Side-chain edits in a minibinder for a Bacillus flagellar brake protein

Our target was a flagellar brake protein from Bacillus, possibly just one domain of it.

Target sequence: MIDVGDYIWIEYIENNEWKKVKSKAVSAENGELLISYPVDLDSGRTVFLHRGLEITVEFTGSGQVPYQFKSTVKGKRKDPIPMIGLDIPPKEEMKRIQRRQYVRADAVLDVSVQSEKAAFQTISSNVSAGGMALVIPEHVSAKPGEKLNVSFCLPHPENPADITAKAVIQRVFYDSKADKQKITLEYTEIDPGSQQLLIQYCMRMQLQNRRNRLSE

Starting binder: QSEEEEEEEEEEEEEEEFIDEFEFFIKRQFKRLKNLFKMIIKEPKSGTGGSDKKYKKLIKEFIILLRNFLVNIEIFLEFMEEIEEEKKKQ

Predicted starting complex, target first:
Amino acid sequence: MIDVGDYIWIEYIENNEWKKVKSKAVSAENGELLISYPVDLDSGRTVFLHRGLEITVEFTGSGQVPYQFKSTVKGKRKDPIPMIGLDIPPKEEMKRIQRRQYVRADAVLDVSVQSEKAAFQTISSNVSAGGMALVIPEHVSAKPGEKLNVSFCLPHPENPADITAKAVIQRVFYDSKADKQKITLEYTEIDPGSQQLLIQYCMRMQLQNRRNRLSE
Amino acid sequence: QSEEEEEEEEEEEEEEEFIDEFEFFIKRQFKRLKNLFKMIIKEPKSGTGGSDKKYKKLIKEFIILLRNFLVNIEIFLEFMEEIEEEKKKQ
């Protein structure tokens, strides 16, 4: 879970202010995490954490998944270097950190795509107010970092909405279940009103998808 | 039967992920509302021309964000009520 040399972020309250400091894992054995003395992200100075201080620890686990857990400072350790000991809770008490900015929904929408070199029509597999996943045609070359313009309609019984956004390709991957190549993209320019419509759409789709599963 | 249990576990994990995503999003919206409110409180309206225009802009931004926040919360509560109703039937 935590490997030697992994970066560790620690949050705590001091003088009614939230503090966040950065350190590295030195070892994780017998329910104790040993870290190097942490550094204040703002000042760059080494910080001492007193025994008994209640803290929140963040780390990135296997597969680049961020986690957090609550801990208490156990005290100093000296060998082989000055270190601080922290409690490690059971795995079940570690919480996955949500870093995604917007809710997503599985939705098949018709999407018009335009880049410097190509224009084509395709479908989404999921959408959010921050981006979407698209099926790409076999003949279209796609690389991370390429810029796109996308246009699509959010269906609504009374007030359908046309959305246009500028985006950048984040990932290109093969979906073996669908036997199709796909991209994920992140919007770089999108009207705030369109963003709110997408947020509402995604939330309503989550509710509808749940209802459809339950009715079967 | 084992396949049905795996699918059920995947659906529960996806549902928990959605709830976590929404909670993270709504906490961010609330932080933005709090910050705008603090800025409005600190911006006096005592007849300074530049500050009056800035004050009105802050109020408009706050109202828009508050309206969006309330709509998002209402939809989420509907989602959570349906989850609770389903658990009572089980």
């Amino acid at each position: 879970m935590i490997d030697v040399g992994d970066y560790i972020w620690i949050e705590y309250i001091e003088n009614n202010e939230w503090k966040k400091v950065k350190s590295k894992a030195v070892s994780a054995e017998n329910g104790e995490l040993l870290i190097s003395y942490p550094v204040d992200l703002d000042s760059g100075r080494t910080v001492f954490l007193h025994r008994g201080l209640e803290i929140t620890v963040e780390f990135t686990g296997s597969g680049q998944v961020p986690y957090q857990f609550k801990s208490t400072v156990k005290g100093k350790r000296k060998d082989p270097i000055p270190m601080i000991g922290l409690d490690i809770p059971p795995k079940e008490e570690m919480k996955r950190i949500q870093r995604r900015q917007y809710v997503r929904a599985d939705a098949v929408l018709d999407v018009s795509v335009q880049s410097e070199k190509a224009a084509f029509q395709t479908i989404s597999s999921n959408v959010s107010a921050g981006g979407m996943a698209l099926v790409i045609p076999e003949h279209v070359s796609a690389k991370p970092g390429e810029k796109l313009n996308v246009s699509f309609c959010l269906p609504h019984p009374e007030n359908p909405a046309d959305i246009t956004a500028k985006a950048v390709i984040q990932r290109v991957f093969y979906d073996s279940k669908a036997d199709k190549q796909k991209i994920t993209l992140e919007y770089t320019e999108i009207d705030p009103g369109s963003q709110q419509l997408l947020i509402q759409y995604c939330m309503r789709m989550q509710l509808q998808n749940r209802r459809n599963r339950l009715s079967e | 039967q084992s396949e049905e249990e795996e699918e059920e576990e995947e659906e529960e994990e996806e549902e928990e992920e959605f709830i976590d995503e929404f909670e993270f999003f709504i906490k961010r919206q609330f932080k933005r509302l709090k910050n705008l409110f603090k800025m409005i409180i600190k911006e006096p309206k005592s007849g300074t021309g530049g500050s009056d225009k800035k004050y009105k802009k802050l109020i408009k931004e706050f109202i828009i964000l508050l309206r969006n926040f309330l709509v998002n919360i209402e939809i989420f509560l509907e989602f959570m009520e349906e989850i609770e109703e389903e658990k009572k039937k089980q």

Every structure and change in binding described here was computed, and none was measured.

The first variant was E15→D + N68→S + E86→D. Relative to the starting design, predicted binding improved. On the binder's first helix, D15 kept the salt bridge to target R210 and added one to R213. On its second helix, S68 hydrogen-bonded to target Q196, which the asparagine had only rested against, while D86 kept its bridge to R210 but left L214. Short polar side chains apparently suited this target helix, though no single edit could take the credit. This variant became the parent, the best design so far and the base for further edits.

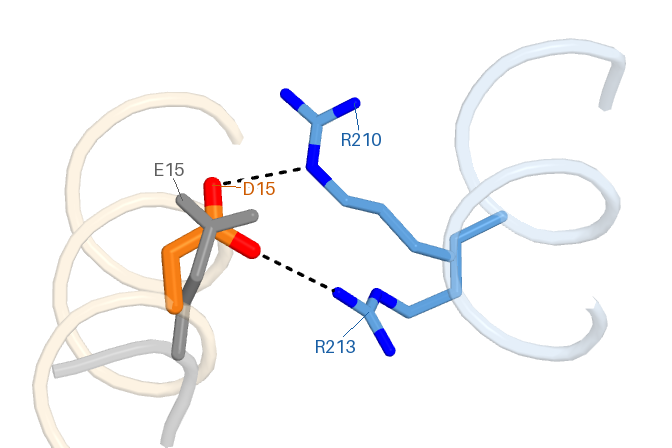
E15→D with target R210 and R213, showing the old side chain in gray, the new one in orange and target residues in blue. Only one of the repeated predictions is pictured each time, with dashes for its possible hydrogen bonds; the text counts only contacts that most of the models share.

Swapping in F18→H + E78→T left a far weaker predicted binder than the parent. F18, on the first helix, had lain against target V103, M203 and Q206; histidine touched only Q206, with a hydrogen bond. On the second helix, threonine stayed against target L207 but gave up E78's salt bridges to R204 and R211. Either the lost nonpolar contact or the lost charge could have been responsible.

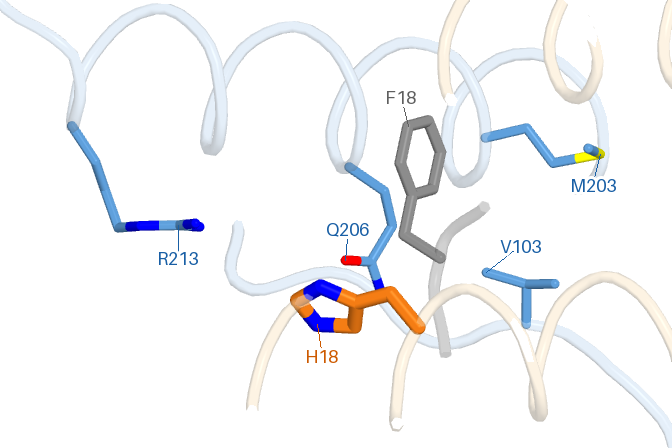
F18→H with target V103, M203, Q206 and R213.

For I75→L + E78→P + E82→W, the prediction was a large setback. In the parent's second helix, I75 had packed against target M203 and R204, and both glutamates had paired with R211. The variant could not be placed reliably on the target, so there were no new contacts to read. Removing two acids and putting proline inside a helix were both plausible causes.

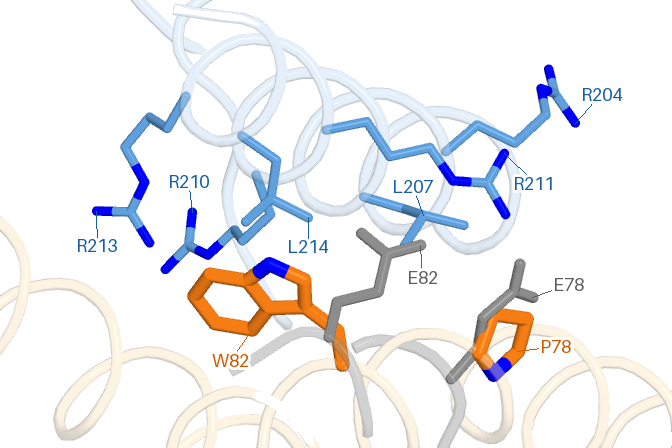
E82→W and E78→P with target R204, L207, R210, R211, R213 and L214.

The E11→S + E21→R + F25→N variant was built from the same parent and was predicted to be much the weaker binder. Along the first helix, E11 had only grazed target R213 and L214, E21 had paired with R100, and F25 had rested on Y102 and I199. Again, no trustworthy complex emerged. An arginine facing R100 might have been repelled, but the edits could not be separated.

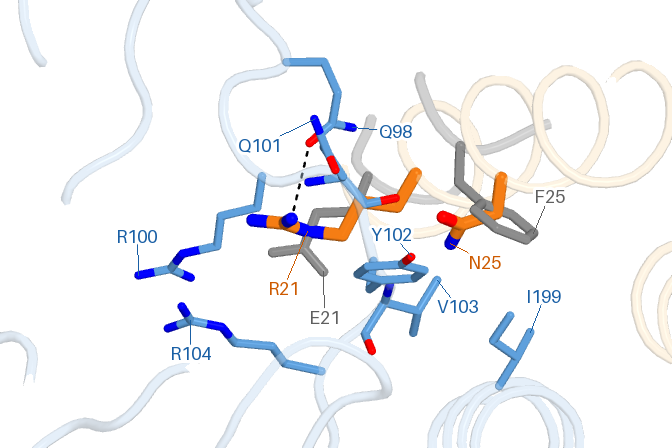
E21→R and F25→N with target Q98, R100, Q101, Y102, V103, R104 and I199.

With S68→Q + E78→Y, predicted binding deteriorated sharply. The edits replaced the serine that bonded to target Q196 and the glutamate that bridged R204 and R211. The model left the binding arrangement uncertain, so crowding by the larger side chains and loss of charge remained only possibilities.

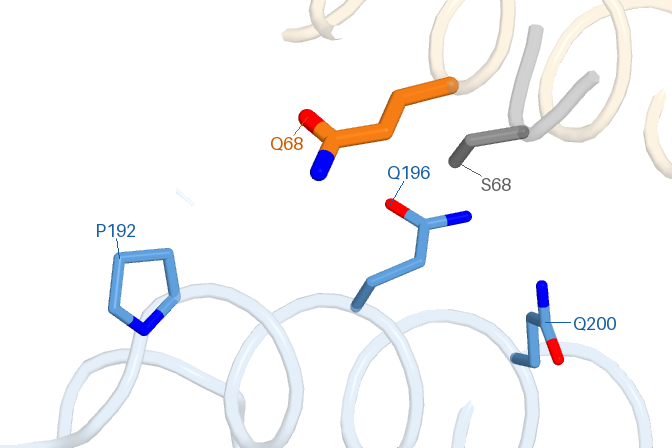
S68→Q with target P192, Q196 and Q200.

Introducing F24→I + E78→Y also gave a far weaker predicted binder. F24, on the first helix, had covered Q98, R100 and Q101 in a target loop, whereas isoleucine reached only Q98. Tyrosine at 78 made no salt bridges and merely brushed target L207. Both helices had lost contacts, so the cause was ambiguous.

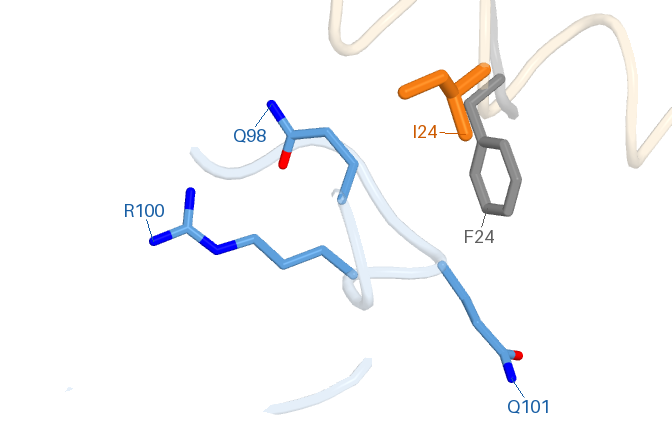
F24→I with target Q98, R100 and Q101.

F18→Q, on its own, amounted to a large predicted setback. Glutamine left target V103 and M203 and made only glancing contact with Q206, R210 and R213. The binder's F22 and F25 picked up contacts in the vacated area, evidently without compensating. This isolated position 18 and suggested that it needed a broad nonpolar surface.

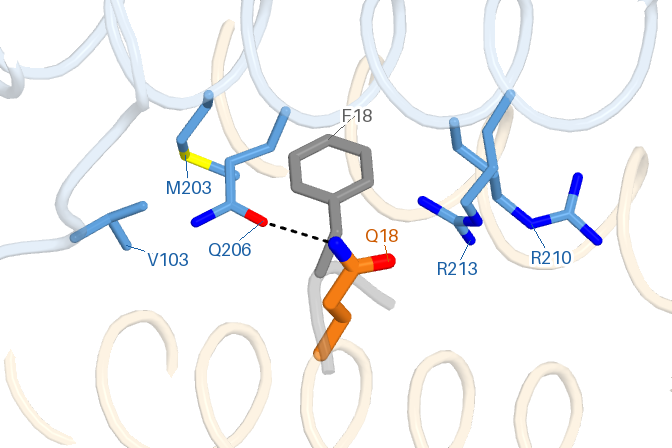
F18→Q with target V103, M203, Q206, R210 and R213.

The F24→N variant was modelled as neither stronger nor weaker than the parent, which we kept. Asparagine still touched target Q98 and hydrogen-bonded to the backbone of R100, while the binder's R28 lost its bond to the backbone of Q101. A ring was therefore dispensable at 24. That cast suspicion on E78→Y in the earlier pair, although isoleucine need not behave like asparagine.

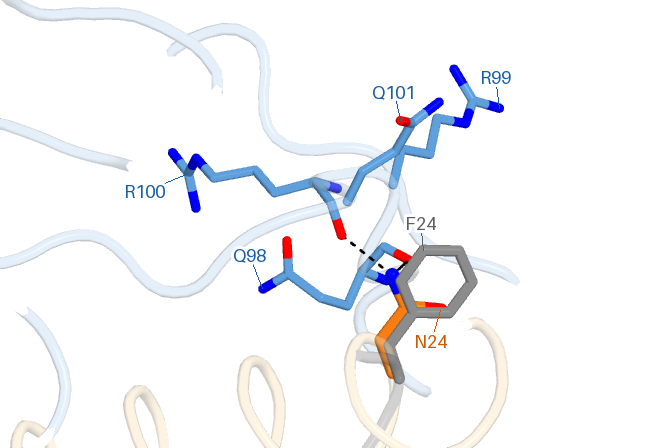
F24→N with target Q98, R99, R100 and Q101.

With E21→D, predicted binding improved over the parent. This first-helix acid formed a salt bridge with target R100 both before and after, so the contacts did not explain the gain. Aspartate is shorter and has less flexibility to lose on binding, which may have helped. The variant became the new parent.

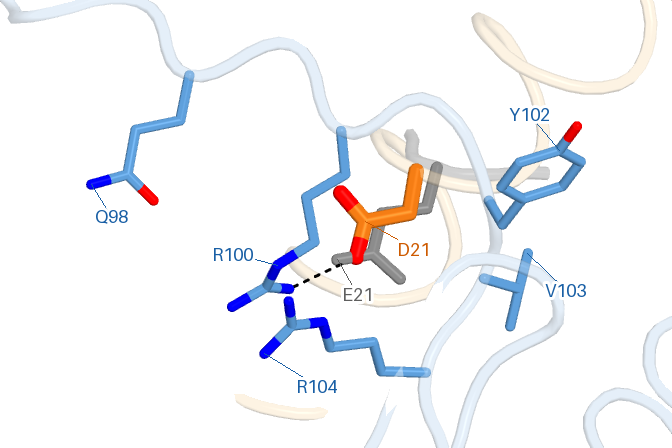
E21→D with target Q98, R100, Y102, V103 and R104.

Swapping in F18→L left the binder far weaker in the prediction. Leucine held on to target Q206 but lost V103 and M203. Nearby, the binder's D21 gained contacts with R96 and Q98, while D15 and E17 lost their bridges to R213 and R100. Being hydrophobic was apparently not enough at 18; the reach of the phenyl ring seemed to matter.

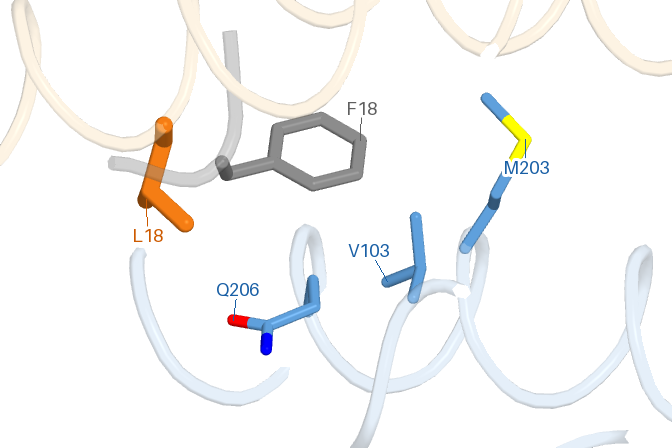
F18→L with target V103, M203 and Q206.

The computed verdict on F22→Q was another large setback. One helical turn from F18, F22 had packed against target M203. With glutamine there, no dependable bound arrangement was found. Since this was the only edit, I would infer that the methionine favored a nonpolar partner at 22.

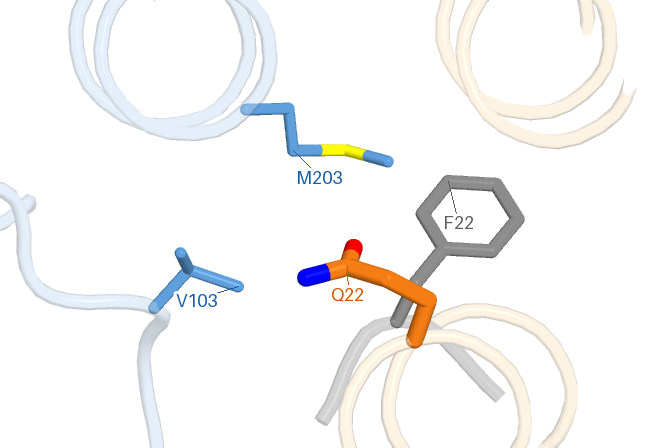
F22→Q with target V103 and M203.

The F18→Q + F22→Q + R28→N variant was predicted to bind far more weakly than the parent. Q18 retained only target Q206. Q22 did touch M203 and hydrogen-bonded to Q206, but N28, farther along the first helix, made no lasting contact where arginine had bonded to the side chain and backbone of target Q101. Each glutamine edit had already been very costly alone, so the result said little about R28 itself.

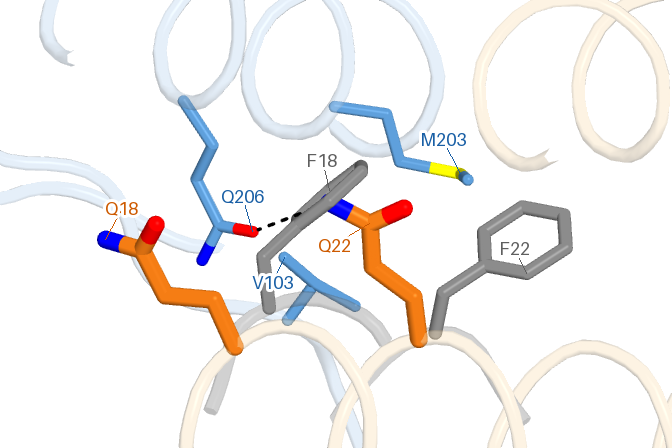
F22→Q and F18→Q with target V103, M203 and Q206.

With F25→T + N72→L, predicted binding improved. Threonine gave up F25's packing on target Y102 and I199, only skimming V103, I199 and M203. On the second helix, however, leucine settled against I199, Q200 and M203, which N72 had hardly reached. Meanwhile, the binder's F18 traded V103 for L207, and D21 paired with R96. Leucine plausibly took over covering the nonpolar patch, but neither edit was tested alone. Both went into the new parent.

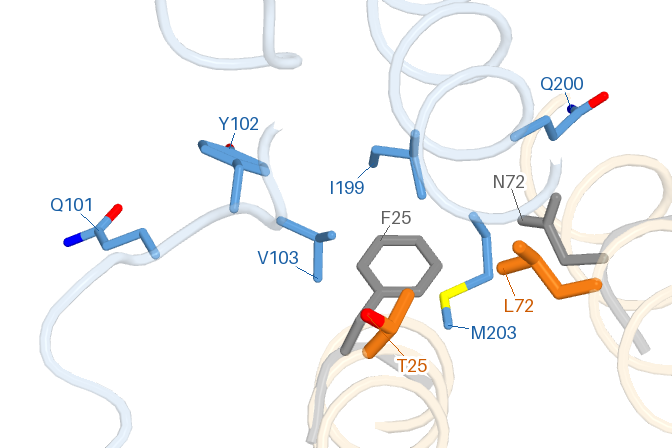
N72→L and F25→T with target Q101, Y102, V103, I199, Q200 and M203.

Substituting E11→M gave an about equally good predicted binder, so the parent stayed. Early in the first helix, both side chains lay against target L214, and elsewhere the binder's R28 gained a hydrogen bond to Y102. A more hydrophobic residue seemed to offer little at this edge of the interface.

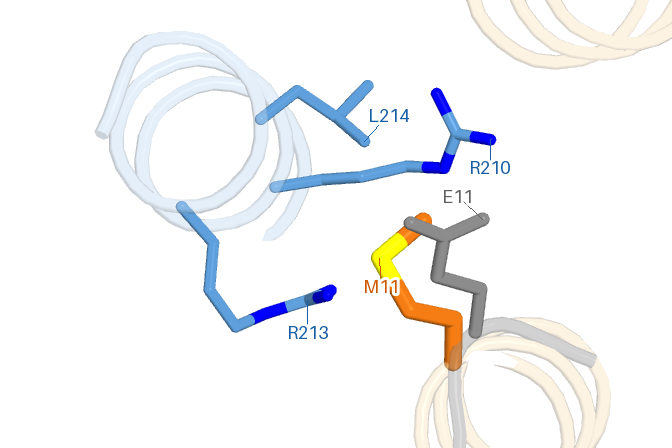
E11→M with target R210, R213 and L214.

For D21→A + F79→V, the prediction was a setback, though milder than the earlier ones. In this parent, D21 had bridged to target R96, hydrogen-bonded to Q98 and Q206, and packed on V103. Alanine kept only a faint touch on V103. On the second helix, valine retained target L207 but lost F79's contact with R210. Either loss could have contributed, and neither edit was kept.

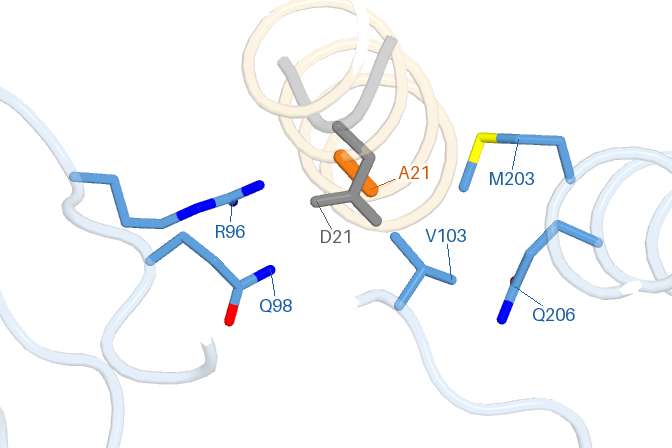
D21→A with target R96, Q98, V103, M203 and Q206.

The best design overall carried E15→D + E21→D + F25→T + N68→S + N72→L + E86→D. It was predicted to bind far better than the start, with a confidently modelled interface.

Final binder: QSEEEEEEEEEEEEDEEFIDDFEFTIKRQFKRLKNLFKMIIKEPKSGTGGSDKKYKKLIKEFIILLRSFLVLIEIFLEFMEEIEEDKKKQ

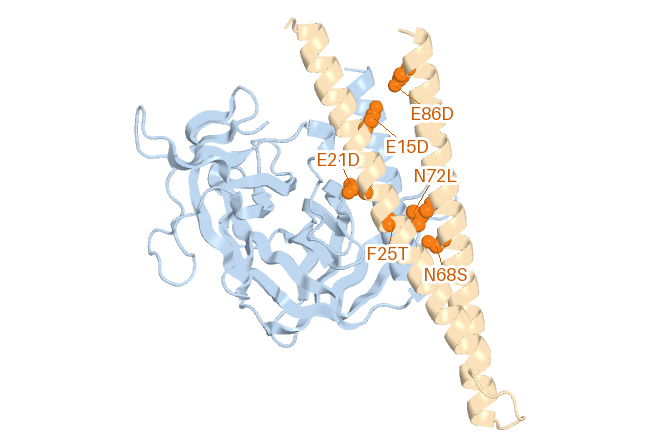
The whole final complex, with the target in pale blue, the binder in pale orange and side chains that differ from the start as orange spheres.

So what did this target want? The predictions favored a nonpolar center over target I199, M203 and L207. Phenylalanines at binder positions 18 and 22 had the clearest support, and L72, I75 and F79 completed that surface, with L72 arriving alongside a small threonine at 25.

Around the center, they favored acids facing the target's arginines: aspartate rather than glutamate at 21, near R96 and R100, with D15, E78, E82 and D86 toward R210 and R211. In the final model, S68 and R28 supplied hydrogen bonds to target Q196 and Q101. Apart from D21, these preferences rested on contacts and grouped edits. Positions 11 and 24 tolerated methionine and asparagine, respectively.

The predictions argued against smaller or polar side chains at 18 and against glutamine at 22. Every variant that removed the negative charge at 21 or 78 also fared worse, though always with other edits present, so keeping those acids was the safer predicted choice.